A tryptophan on a strand of the target, with leucines and an arginine nearby and a helix alongside, marks the site this antibody Fv is modelled against. The target is a nuclear transport factor 2 family protein from Alphaproteobacteria.

Target sequence: MSGAPAFADWLEIANLKARYCRFLDTKDWDGFAGLFTEGFILDATASGGPRIEGRDAAIASVRTSIEAAKTAHQIHSPEIEVDEDEARAIWAMQDRLLWPGGRTLTGFGHYHERYVREDGVWKIAESRLTRLNLEMTQPSG

Starting design: VH: QITLKESGPTLVKPTQTLTLTCTFSGFEHLSFYVINSWIRQPPGKALEWLASIDWMNQKFYNPSLKSRLTVTKDTSKNQVVLTMTNMDPVDTATYYCARLEITLGSYWGQGTLVTVSS VL: DIQMTQSPSSLSTSVGDRVTITCRASQDVSIYVAWYQQKPGKAPKLLIYDADKLFSGVASRFSGSGSGTDFTFTISSLQPEDVATYFCQQDNWFPWTFGQGTKLEIK

Predicted starting complex, target first:
């Protein structure tokens, strides 16, 4: 295990993902956009969505999905690996979404992410969410 | 604007298995929370929901038809597939695929008429 | 299963008239009711979703309201091209269910 520089990078990536959750849940879209590389790839294919290339397109899709909802995204138990100016992480996560009208979603899963350091700043370059469990208020038939 | 297109056979014989494919394209800025569905309409009759598959691959079936239906999806091909076994002349209908984007509404294909006869 | 009961089953009225169609759900479906227009030989066209939201590209003379079990669809001023059958649908509970339809004609 590397010494102090590797831990500093670990801490910066942990804070980056913490800001991800806070900006997303408070709908701070300008702050949220600042967390990603311009070429950010959002891979929603594990959730039946598209693979979206480009930060602005990805954020537009996130906004479409949840801007009207009250949301809480919580992360924990990261497995972070840093290699120079690149890093990868797997985060355990849960989320709860409440849309107007009472439809809700509660889910558990993992974020699988790649990070790059640009001009001394860590940013999210790629993100994919996988789900272990998902509950919606729409009952099964 | 997303578009959906149903493809598959338009004529099947009784007892055969029907396989229909819905291919969707033209999406930008789409919601992640989508439900893909199959709905049919016998000539002159009301719409009948058949099956749905959500973004987590949870599958839901019309209880009266559950033993005959399978819905799957292939996200790499932007496709949702319906399989319906043991077709009968009463299953003659126009079959539609639809995609509910939570908060944006539902997008429908143009439908495909499937006739079941000898 | 949640039954969606439309009223009336058919309606004949004049161009320019206000048209009202109602839909009653047998159980609470919150706001999750959609309204469709269907012309002979054509696919259903979504007009209203989530009870009162106008679908993209749909004319503003169409509107909807309601929550819970009672829902209303309105055409503020009937046009000749609005001759069609109209359906409500709930998508709150599986199985998703549709109303039997209201056939709208011009006198």
């Amino acid at each position: 295990m590397s010494g102090a520089p590797a831990f500093a990078d670990w801490l910066e990536i942990a804070n980056l993902k913490a800001r991800y959750c806070r900006f997303l849940d408070t709908k701070d879209w300008d702050g949220f956009a600042g967390l990603f590389t311009e070429g950010f790839i959002l891979d929603a294919t594990a959730s039946g969505g598209p693979r979206i290339e480009g930060r602005d397109a990805a954020i537009a899709s996130v906004r479409t999905s949840i801007e009207a909802a009250k949301t809480a995204h919580q992360i924990h138990s990261p497995e972070i690996e840093v290699d120079e100016d690149e890093a990868r992480a797997i985060w355990a996560m849960q989320d709860r979404l409440l849309w107007p009208g009472g439809r809700t979603l509660t889910g558990f899963g993992h974020y699988h992410e790649r990070y790059v350091r640009e001009d001394g700043v860590w940013k999210i370059a790629e993100s994919r969410l996988t789900r272990l469990n998902l509950e919606m208020t729409q009952p099964s038939g | 604007q997303i578009t959906l297109k149903e493809s598959g056979p338009t004529l099947v014989k009784p007892t055969q298995t029907l396989t229909l494919t819905c291919t969707f394209s033209g999406f930008e800025h789409l919601s992640f929370y989508v439900i893909n569905s199959w709905i049919r309409q016998p000539p002159g009759k009301a719409l009948e929901w058949l099956a749905s598959i959500d973004w987590m691959n949870q599958k839901f079936y019309n209880p009266s038809l559950k033993s005959r239906l399978t819905v799957t999806k292939d996200t790499s091909k932007n496709q949702v597939v319906l399989t319906m076994t043991n077709m009968d002349p009463v299953d003659t209908a126009t079959y539609y695929c639809a995609r509910l984007e939570i908060t944006l509404g539902s997008y429908w294909g143009q439908g495909t008429l499937v006739t079941v006869s000898s | 299963d949640i039954q969606m009961t439309q009223s009336p089953s058919s309606l004949s009225t004049s161009v320019g008239d206000r048209v009202t169609i109602t839909c009653r759900a047998s159980q609470d479906v919150s706001i999750y009711v959609a309204w469709y227009q269907q012309k002979p030989g054509k696919a259903p066209k979504l007009l209203i979703y989530d009870a009162d939201k106008l679908f993209s590209g749909v004319a503003s003379r169409f509107s909807g309201s309601g929550s819970g079990t009672d829902f209303t669809f309105t055409i503020s001023s009937l046009q000749p091209e609005d001759v069609a059958t109209y359906f409500c649908q709930q998508d709150n509970w599986f199985p998703w269910t549709f109303g039997q339809g209201t056939k709208l004609e011009i006198k």

Antibody residues are labelled HC (heavy chain) or LC (light chain) and numbered sequentially along each chain; unlabelled residues are the target's. Every structure here, and every gain, loss or lack of change, is computed rather than measured. Each round compares one substitution with the reference, the best design so far.

## Round 1: HC T103R

What happens when a threonine in CDR-H3 becomes arginine?

Result: HC T103R is predicted to be severely damaging. HC Thr103 hydrogen-bonds to the backbone of target Thr64 and rests against Trp99. The arginine cannot be placed reliably, so a poor fit for its long side chain is only an inference. The starting design remains the reference.

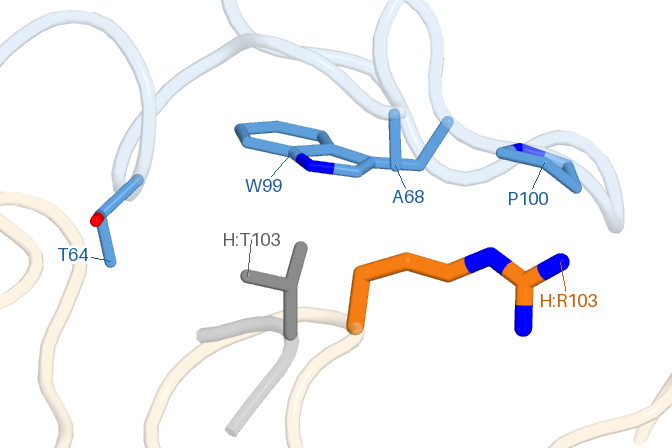
HC T103R near target Thr64, Ala68, Trp99 and Pro100, with the old side chain gray, the new one orange and target residues blue. These views use one predicted model apiece and draw its polar contacts as dashes; the text goes by what most predictions agree on, which may be fewer bonds.

## Round 2: HC F32S

Can serine stand in for phenylalanine in CDR-H1?

Result: HC F32S is predicted to be damaging and is dropped. HC Phe32 sits among target Leu42, Ala44, Ser61 and Val62, and its backbone hydrogen-bonds to Ser65. The new serine's position is uncertain, but a small polar group probably cannot cover this largely nonpolar patch.

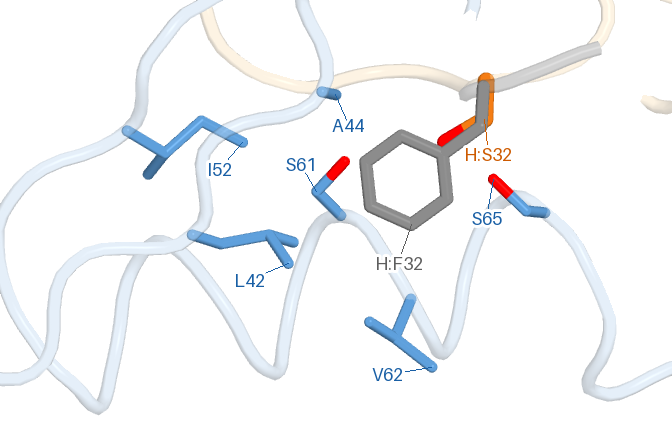
HC F32S with target Leu42, Ala44, Ser61, Val62 and Ser65.

## Round 3: HC I35L

Does it matter where this CDR-H1 side chain branches?

Result: HC I35L is predicted to be tolerated, with no real change. HC Ile35 only grazes target Gln138, and leucine finds no lasting contact, so little seems to be at stake. The reference keeps isoleucine.

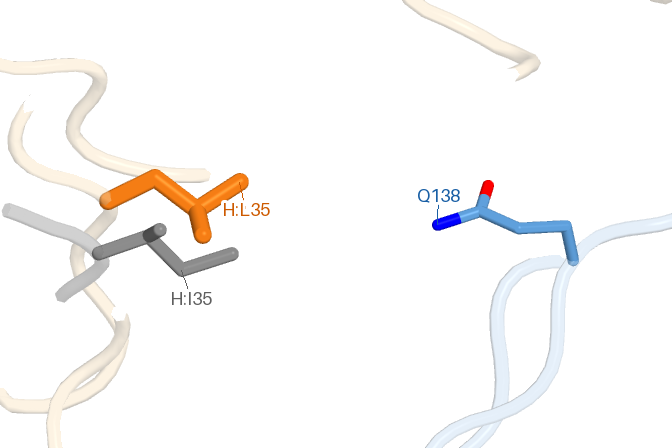
HC I35L beside target Gln138.

## Round 4: HC W55L

What follows when leucine replaces tryptophan in CDR-H2?

Result: HC W55L is predicted to be strongly advantageous and enters the reference. The tryptophan lies against target Leu105, Leu134 and Met136, whereas leucine keeps Leu134 and meets Ser47. The smaller side chain may fit more comfortably, though the contacts do not explain so large a gain.

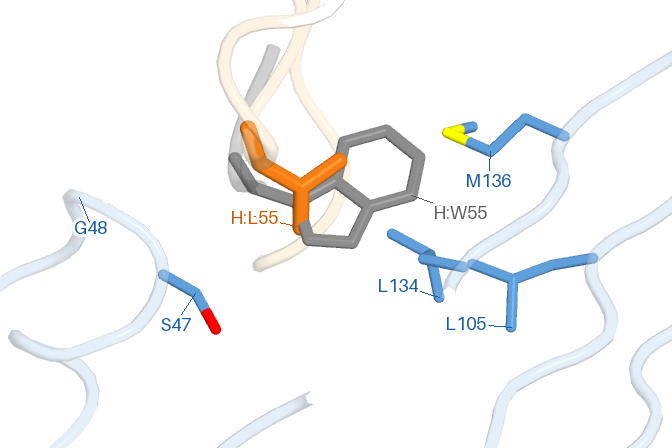
HC W55L among target Ser47, Leu105, Leu134 and Met136.

## Round 5: HC Y33I

How does isoleucine compare with tyrosine in CDR-H1?

Result: The prediction for HC Y33I is damaging, so tyrosine stays. HC Tyr33 spans target Ser65, Leu97, Trp99 and Leu105. Isoleucine gives up Ser65 and Leu97 and picks up Met136, while LC Tyr32 gains Pro139. These additions apparently cannot replace a ring that reaches from helix to strands.

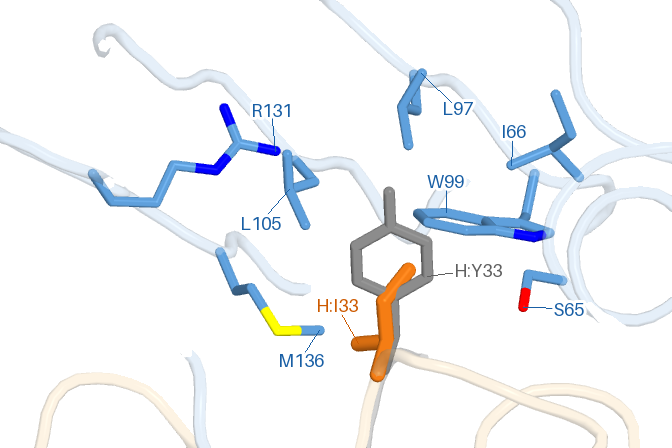
HC Y33I with target Ser65, Leu97, Trp99, Leu105 and Met136.

## Round 6: LC Y32W

What does a larger aromatic residue do in CDR-L1?

Result: LC Y32W is predicted to be damaging and is set aside. LC Tyr32 hydrogen-bonds to the backbone of target Pro100 and Arg103 while lying against Gly101 and Arg103. Tryptophan keeps that packing and also touches Pro100, but bonds to the Gly101 backbone instead. The placement of the polar group may matter more than ring area.

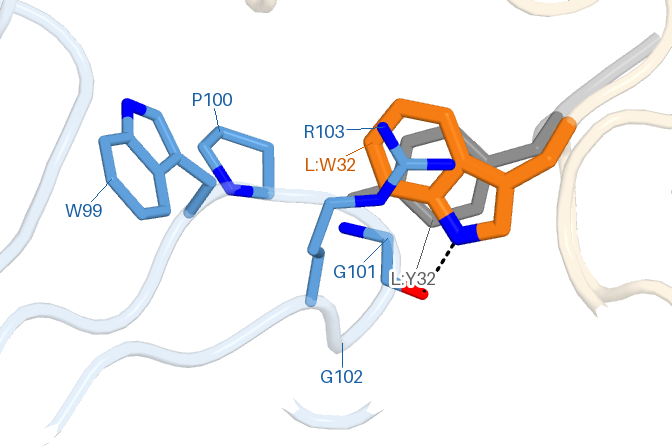
LC Y32W beside target Pro100, Gly101 and Arg103.

## Round 7: LC Y32H

And what about a smaller ring, histidine?

Result: LC Y32H is also predicted to be damaging. Histidine still touches target Gly101 and Arg103 but, like tryptophan, moves its hydrogen bonding to the Gly101 backbone. This suggests that the tyrosine hydroxyl is particularly well placed for this turn, and the reference retains it.

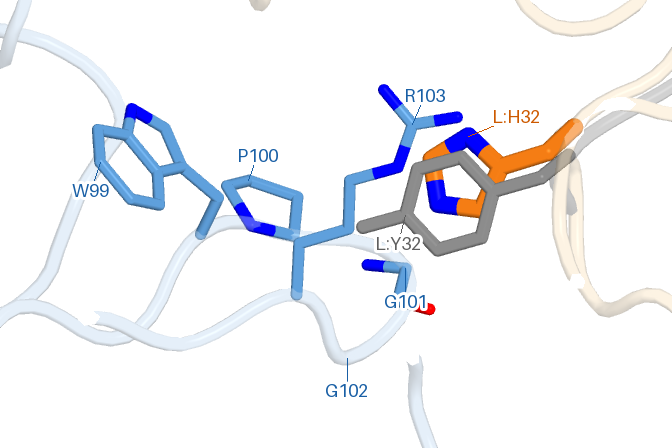
LC Y32H beside target Pro100, Gly101 and Arg103.

## Round 8: HC Y33T

Can threonine, which also has a hydroxyl, replace the CDR-H1 tyrosine?

Result: A damaging effect is predicted for HC Y33T, and it is not kept. Threonine touches target Leu105 and Met136 but misses Ser65, Leu97 and Trp99, probably for lack of reach. The antibody also shifts: HC Phe32 trades Leu42, Ile52 and Ser61 for Ile66, HC Phe27 meets Pro50, and the HC Leu30 backbone bonds to Ser65.

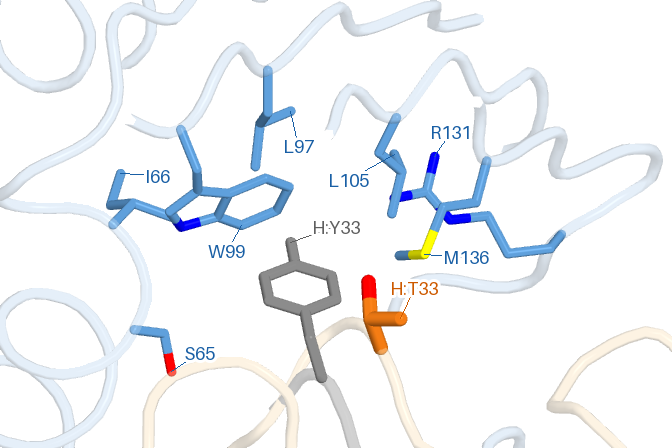
HC Y33T with target Ser65, Leu97, Trp99, Leu105 and Met136.

## Round 9: HC I102E

How does CDR-H3 respond to a negative charge?

Result: HC I102E is predicted to be tolerated, without a gain, so the reference stands. Isoleucine contacts target Trp99, Arg103 and Met136. Glutamate keeps Trp99, loses Met136 and forms a salt bridge with Arg103. The antibody shifts as well, drawing HC Phe32 from Leu42, Ile52 and Ser61 toward Ile66 and Leu97. The charge pair may merely offset lost packing and the cost of taking glutamate out of water.

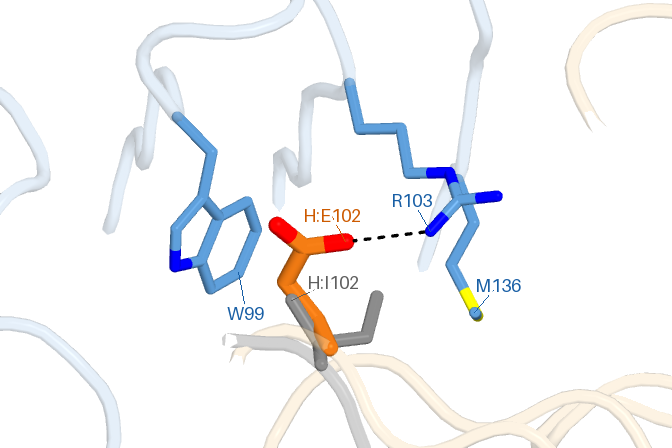
HC I102E near target Trp99, Arg103 and Met136.

## Round 10: LC D91R

What comes of reversing a charge in CDR-L3?

Result: LC D91R is predicted to be severely damaging and is discarded. The backbone at this position still hydrogen-bonds to target Arg103, but the aspartate's salt bridge to that residue is gone. Replacing an attraction with neighbouring positive charges is the likely cause.

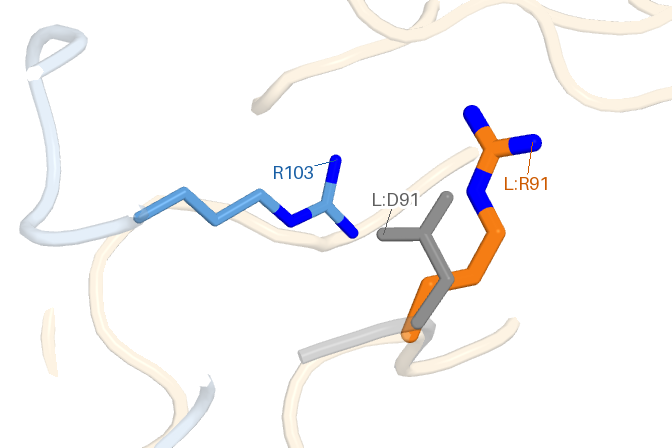
LC D91R beside target Arg103.

## Round 11: HC S31H

What if a serine in CDR-H1 becomes histidine?

Result: Predicted to be advantageous, HC S31H joins the reference. Serine only brushes target Thr64 and Ser65, while histidine settles against both, plausibly covering the helix better. Nearby, HC Tyr33 gains Ile66, HC Leu104 leaves Thr64, and HC Thr103 exchanges its bond to the Thr64 backbone for contact with Ala68 and Trp99.

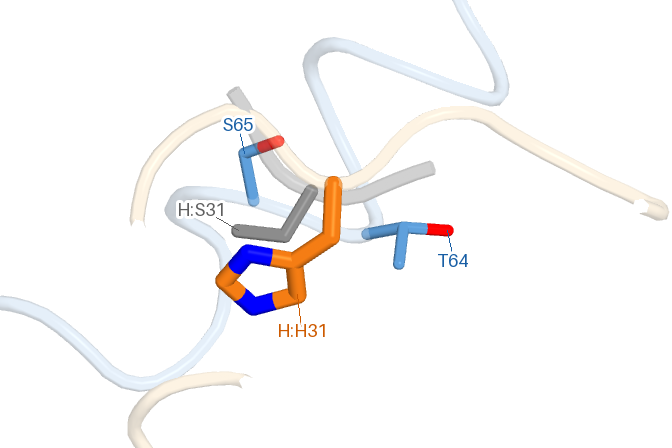
HC S31H alongside target Thr64 and Ser65.

## Round 12: HC T103Y

How does tyrosine fare in place of the CDR-H3 threonine?

Result: HC T103Y is predicted to be damaging, so threonine remains. Tyrosine preserves contact with target Ala68 and Trp99 and adds Pro100. However, LC Ile31 loses Pro100, LC Tyr32 loses Pro139, and the LC Asn92 backbone loses its bond to Gln138. Bulk here may unsettle the light chain, and a size limit would also fit the arginine result.

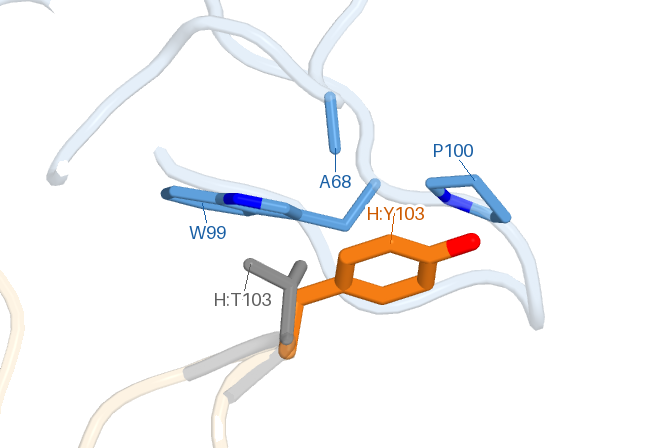
HC T103Y near target Ala68, Trp99 and Pro100.

## Round 13: HC Y33Q

Does flexible, polar glutamine suit the place of HC Tyr33?

Result: The predicted effect of HC Y33Q is severely damaging, and the reference is unchanged. Tyrosine now contacts target Ser65, Ile66, Leu97, Trp99 and Leu105, of which glutamine retains only Trp99. An amide seems a poor match for this mostly hydrophobic surface.

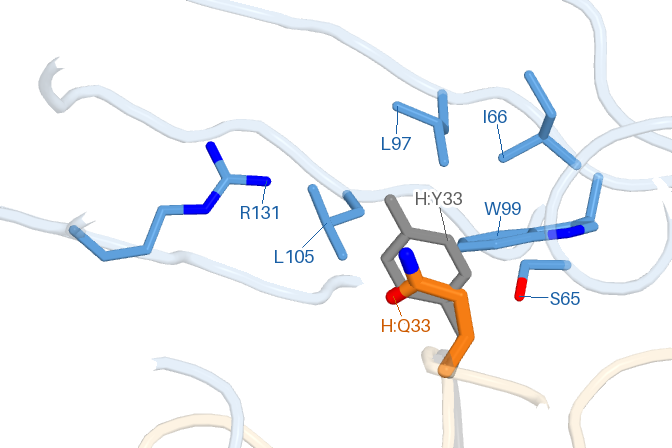
HC Y33Q with target Ser65, Ile66, Leu97, Trp99 and Leu105.

## Round 14: HC Y33I

With HC His31 now nearby, how does isoleucine do here?

Result: HC Y33I is again predicted to be damaging and is left out. Isoleucine holds target Ser65, Trp99 and Leu105 but not Ile66 or Leu97. HC Ile102 also loses Met136, and LC Ile31 loses Pro100. In both backgrounds, isoleucine appears too short to fill the site.

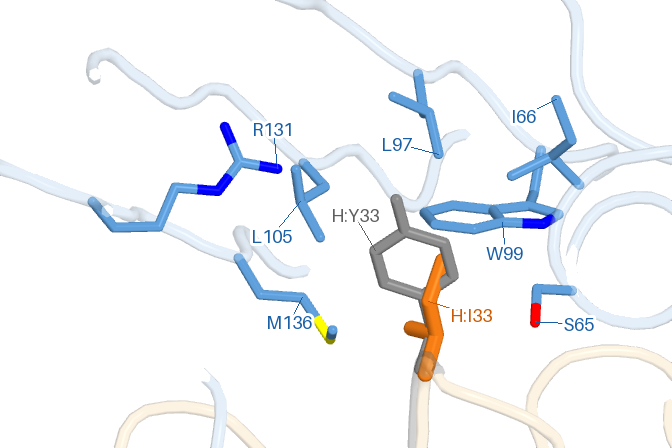
HC Y33I with target Ser65, Ile66, Leu97, Trp99 and Leu105.

## Round 15: HC Y33L

What does leucine, branched farther from the backbone, do at this position?

Result: HC Y33L is predicted to be severely damaging, so tyrosine is retained. Leucine touches only target Trp99. Elsewhere, HC Leu104 gains Thr64 as HC His31 loses it, LC Ile31 leaves Pro100, and LC Tyr32 loses a bond to the Gly102 backbone. Hydrophobicity without a matching shape seems insufficient.

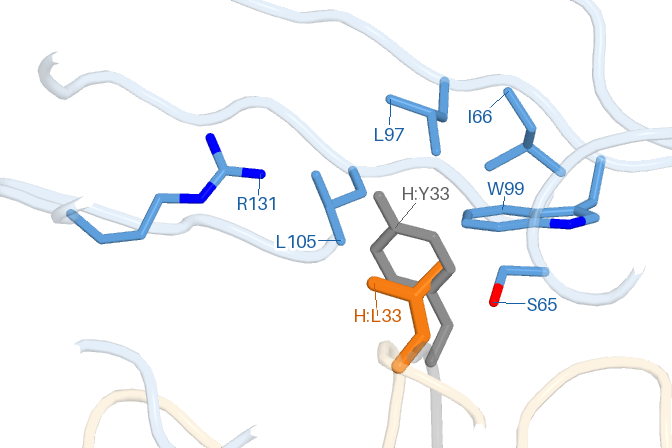
HC Y33L with target Ser65, Ile66, Leu97, Trp99 and Leu105.

## Round 16: HC D54F

What happens when phenylalanine replaces aspartate in CDR-H2?

Result: HC D54F is predicted to be advantageous and is carried forward. Aspartate has no stable partner on the target, while phenylalanine lies against Leu105 and Met136. Covering these nonpolar side chains probably helps, though other contacts move too. HC Phe32 gains Ala44, HC Ile35 gains Met136 and HC Leu55 gains Gly48, while HC His31 leaves Thr64 and HC Met56 leaves Arg131 and Leu134.

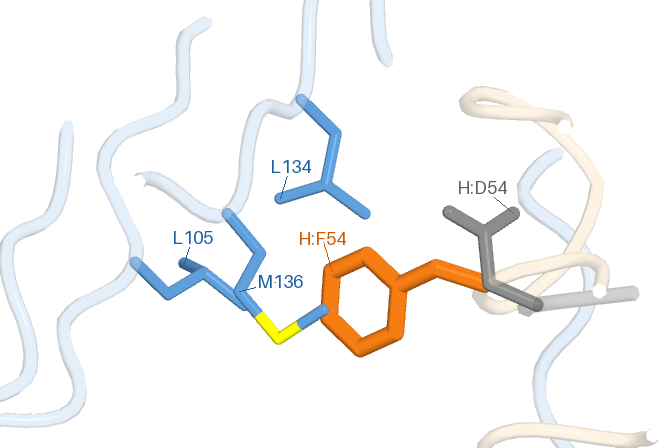
HC D54F near target Leu105, Leu134 and Met136.

## What the predictions favor

The best design combines HC S31H/D54F/W55L. Together these substitutions are predicted to be strongly advantageous over the start, and the interface is modelled with confidence.

Final design: VH: QITLKESGPTLVKPTQTLTLTCTFSGFEHLHFYVINSWIRQPPGKALEWLASIFLMNQKFYNPSLKSRLTVTKDTSKNQVVLTMTNMDPVDTATYYCARLEITLGSYWGQGTLVTVSS VL: DIQMTQSPSSLSTSVGDRVTITCRASQDVSIYVAWYQQKPGKAPKLLIYDADKLFSGVASRFSGSGSGTDFTFTISSLQPEDVATYFCQQDNWFPWTFGQGTKLEIK

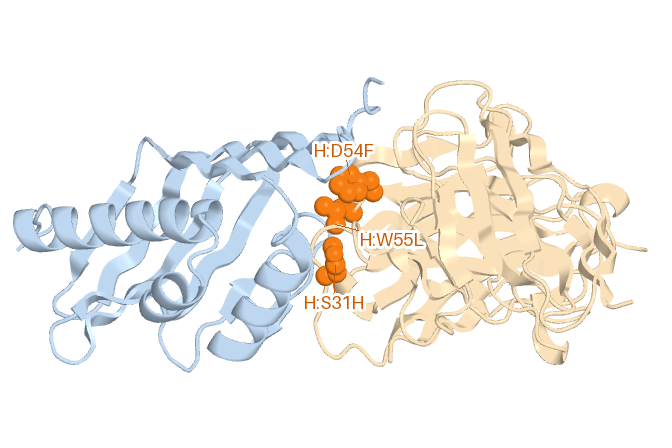
The final complex, with the target pale blue, the antibody pale orange and the HC S31H/D54F/W55L side chains as orange spheres.

The predictions favor an aromatic core in CDR-H1, with HC Phe32 against target Leu42, Ile52 and Val62, and HC Tyr33 linking Ser65 and Ile66 to Leu97, Trp99 and Leu105. Every replacement tried for that tyrosine loses Leu97, and those that also lose Leu105 fare worst. Around this core, the preferred residues are HC His31 on the helix, HC Phe54 over Leu105 and Met136, HC Leu55 rather than tryptophan beside Leu134, and a compact HC Thr103 next to Trp99.

At the target's turn from Pro100 to Arg103, the predictions favor LC Tyr32 for its hydrogen bonds to the backbone. They also prefer aspartate to arginine at LC position 91, although the final model shows only its backbone bond to Arg103 and no salt bridge. They argue against removing the core rings, swapping LC Tyr32 for tryptophan or histidine, enlarging HC Thr103, or facing Arg103 with another positive charge.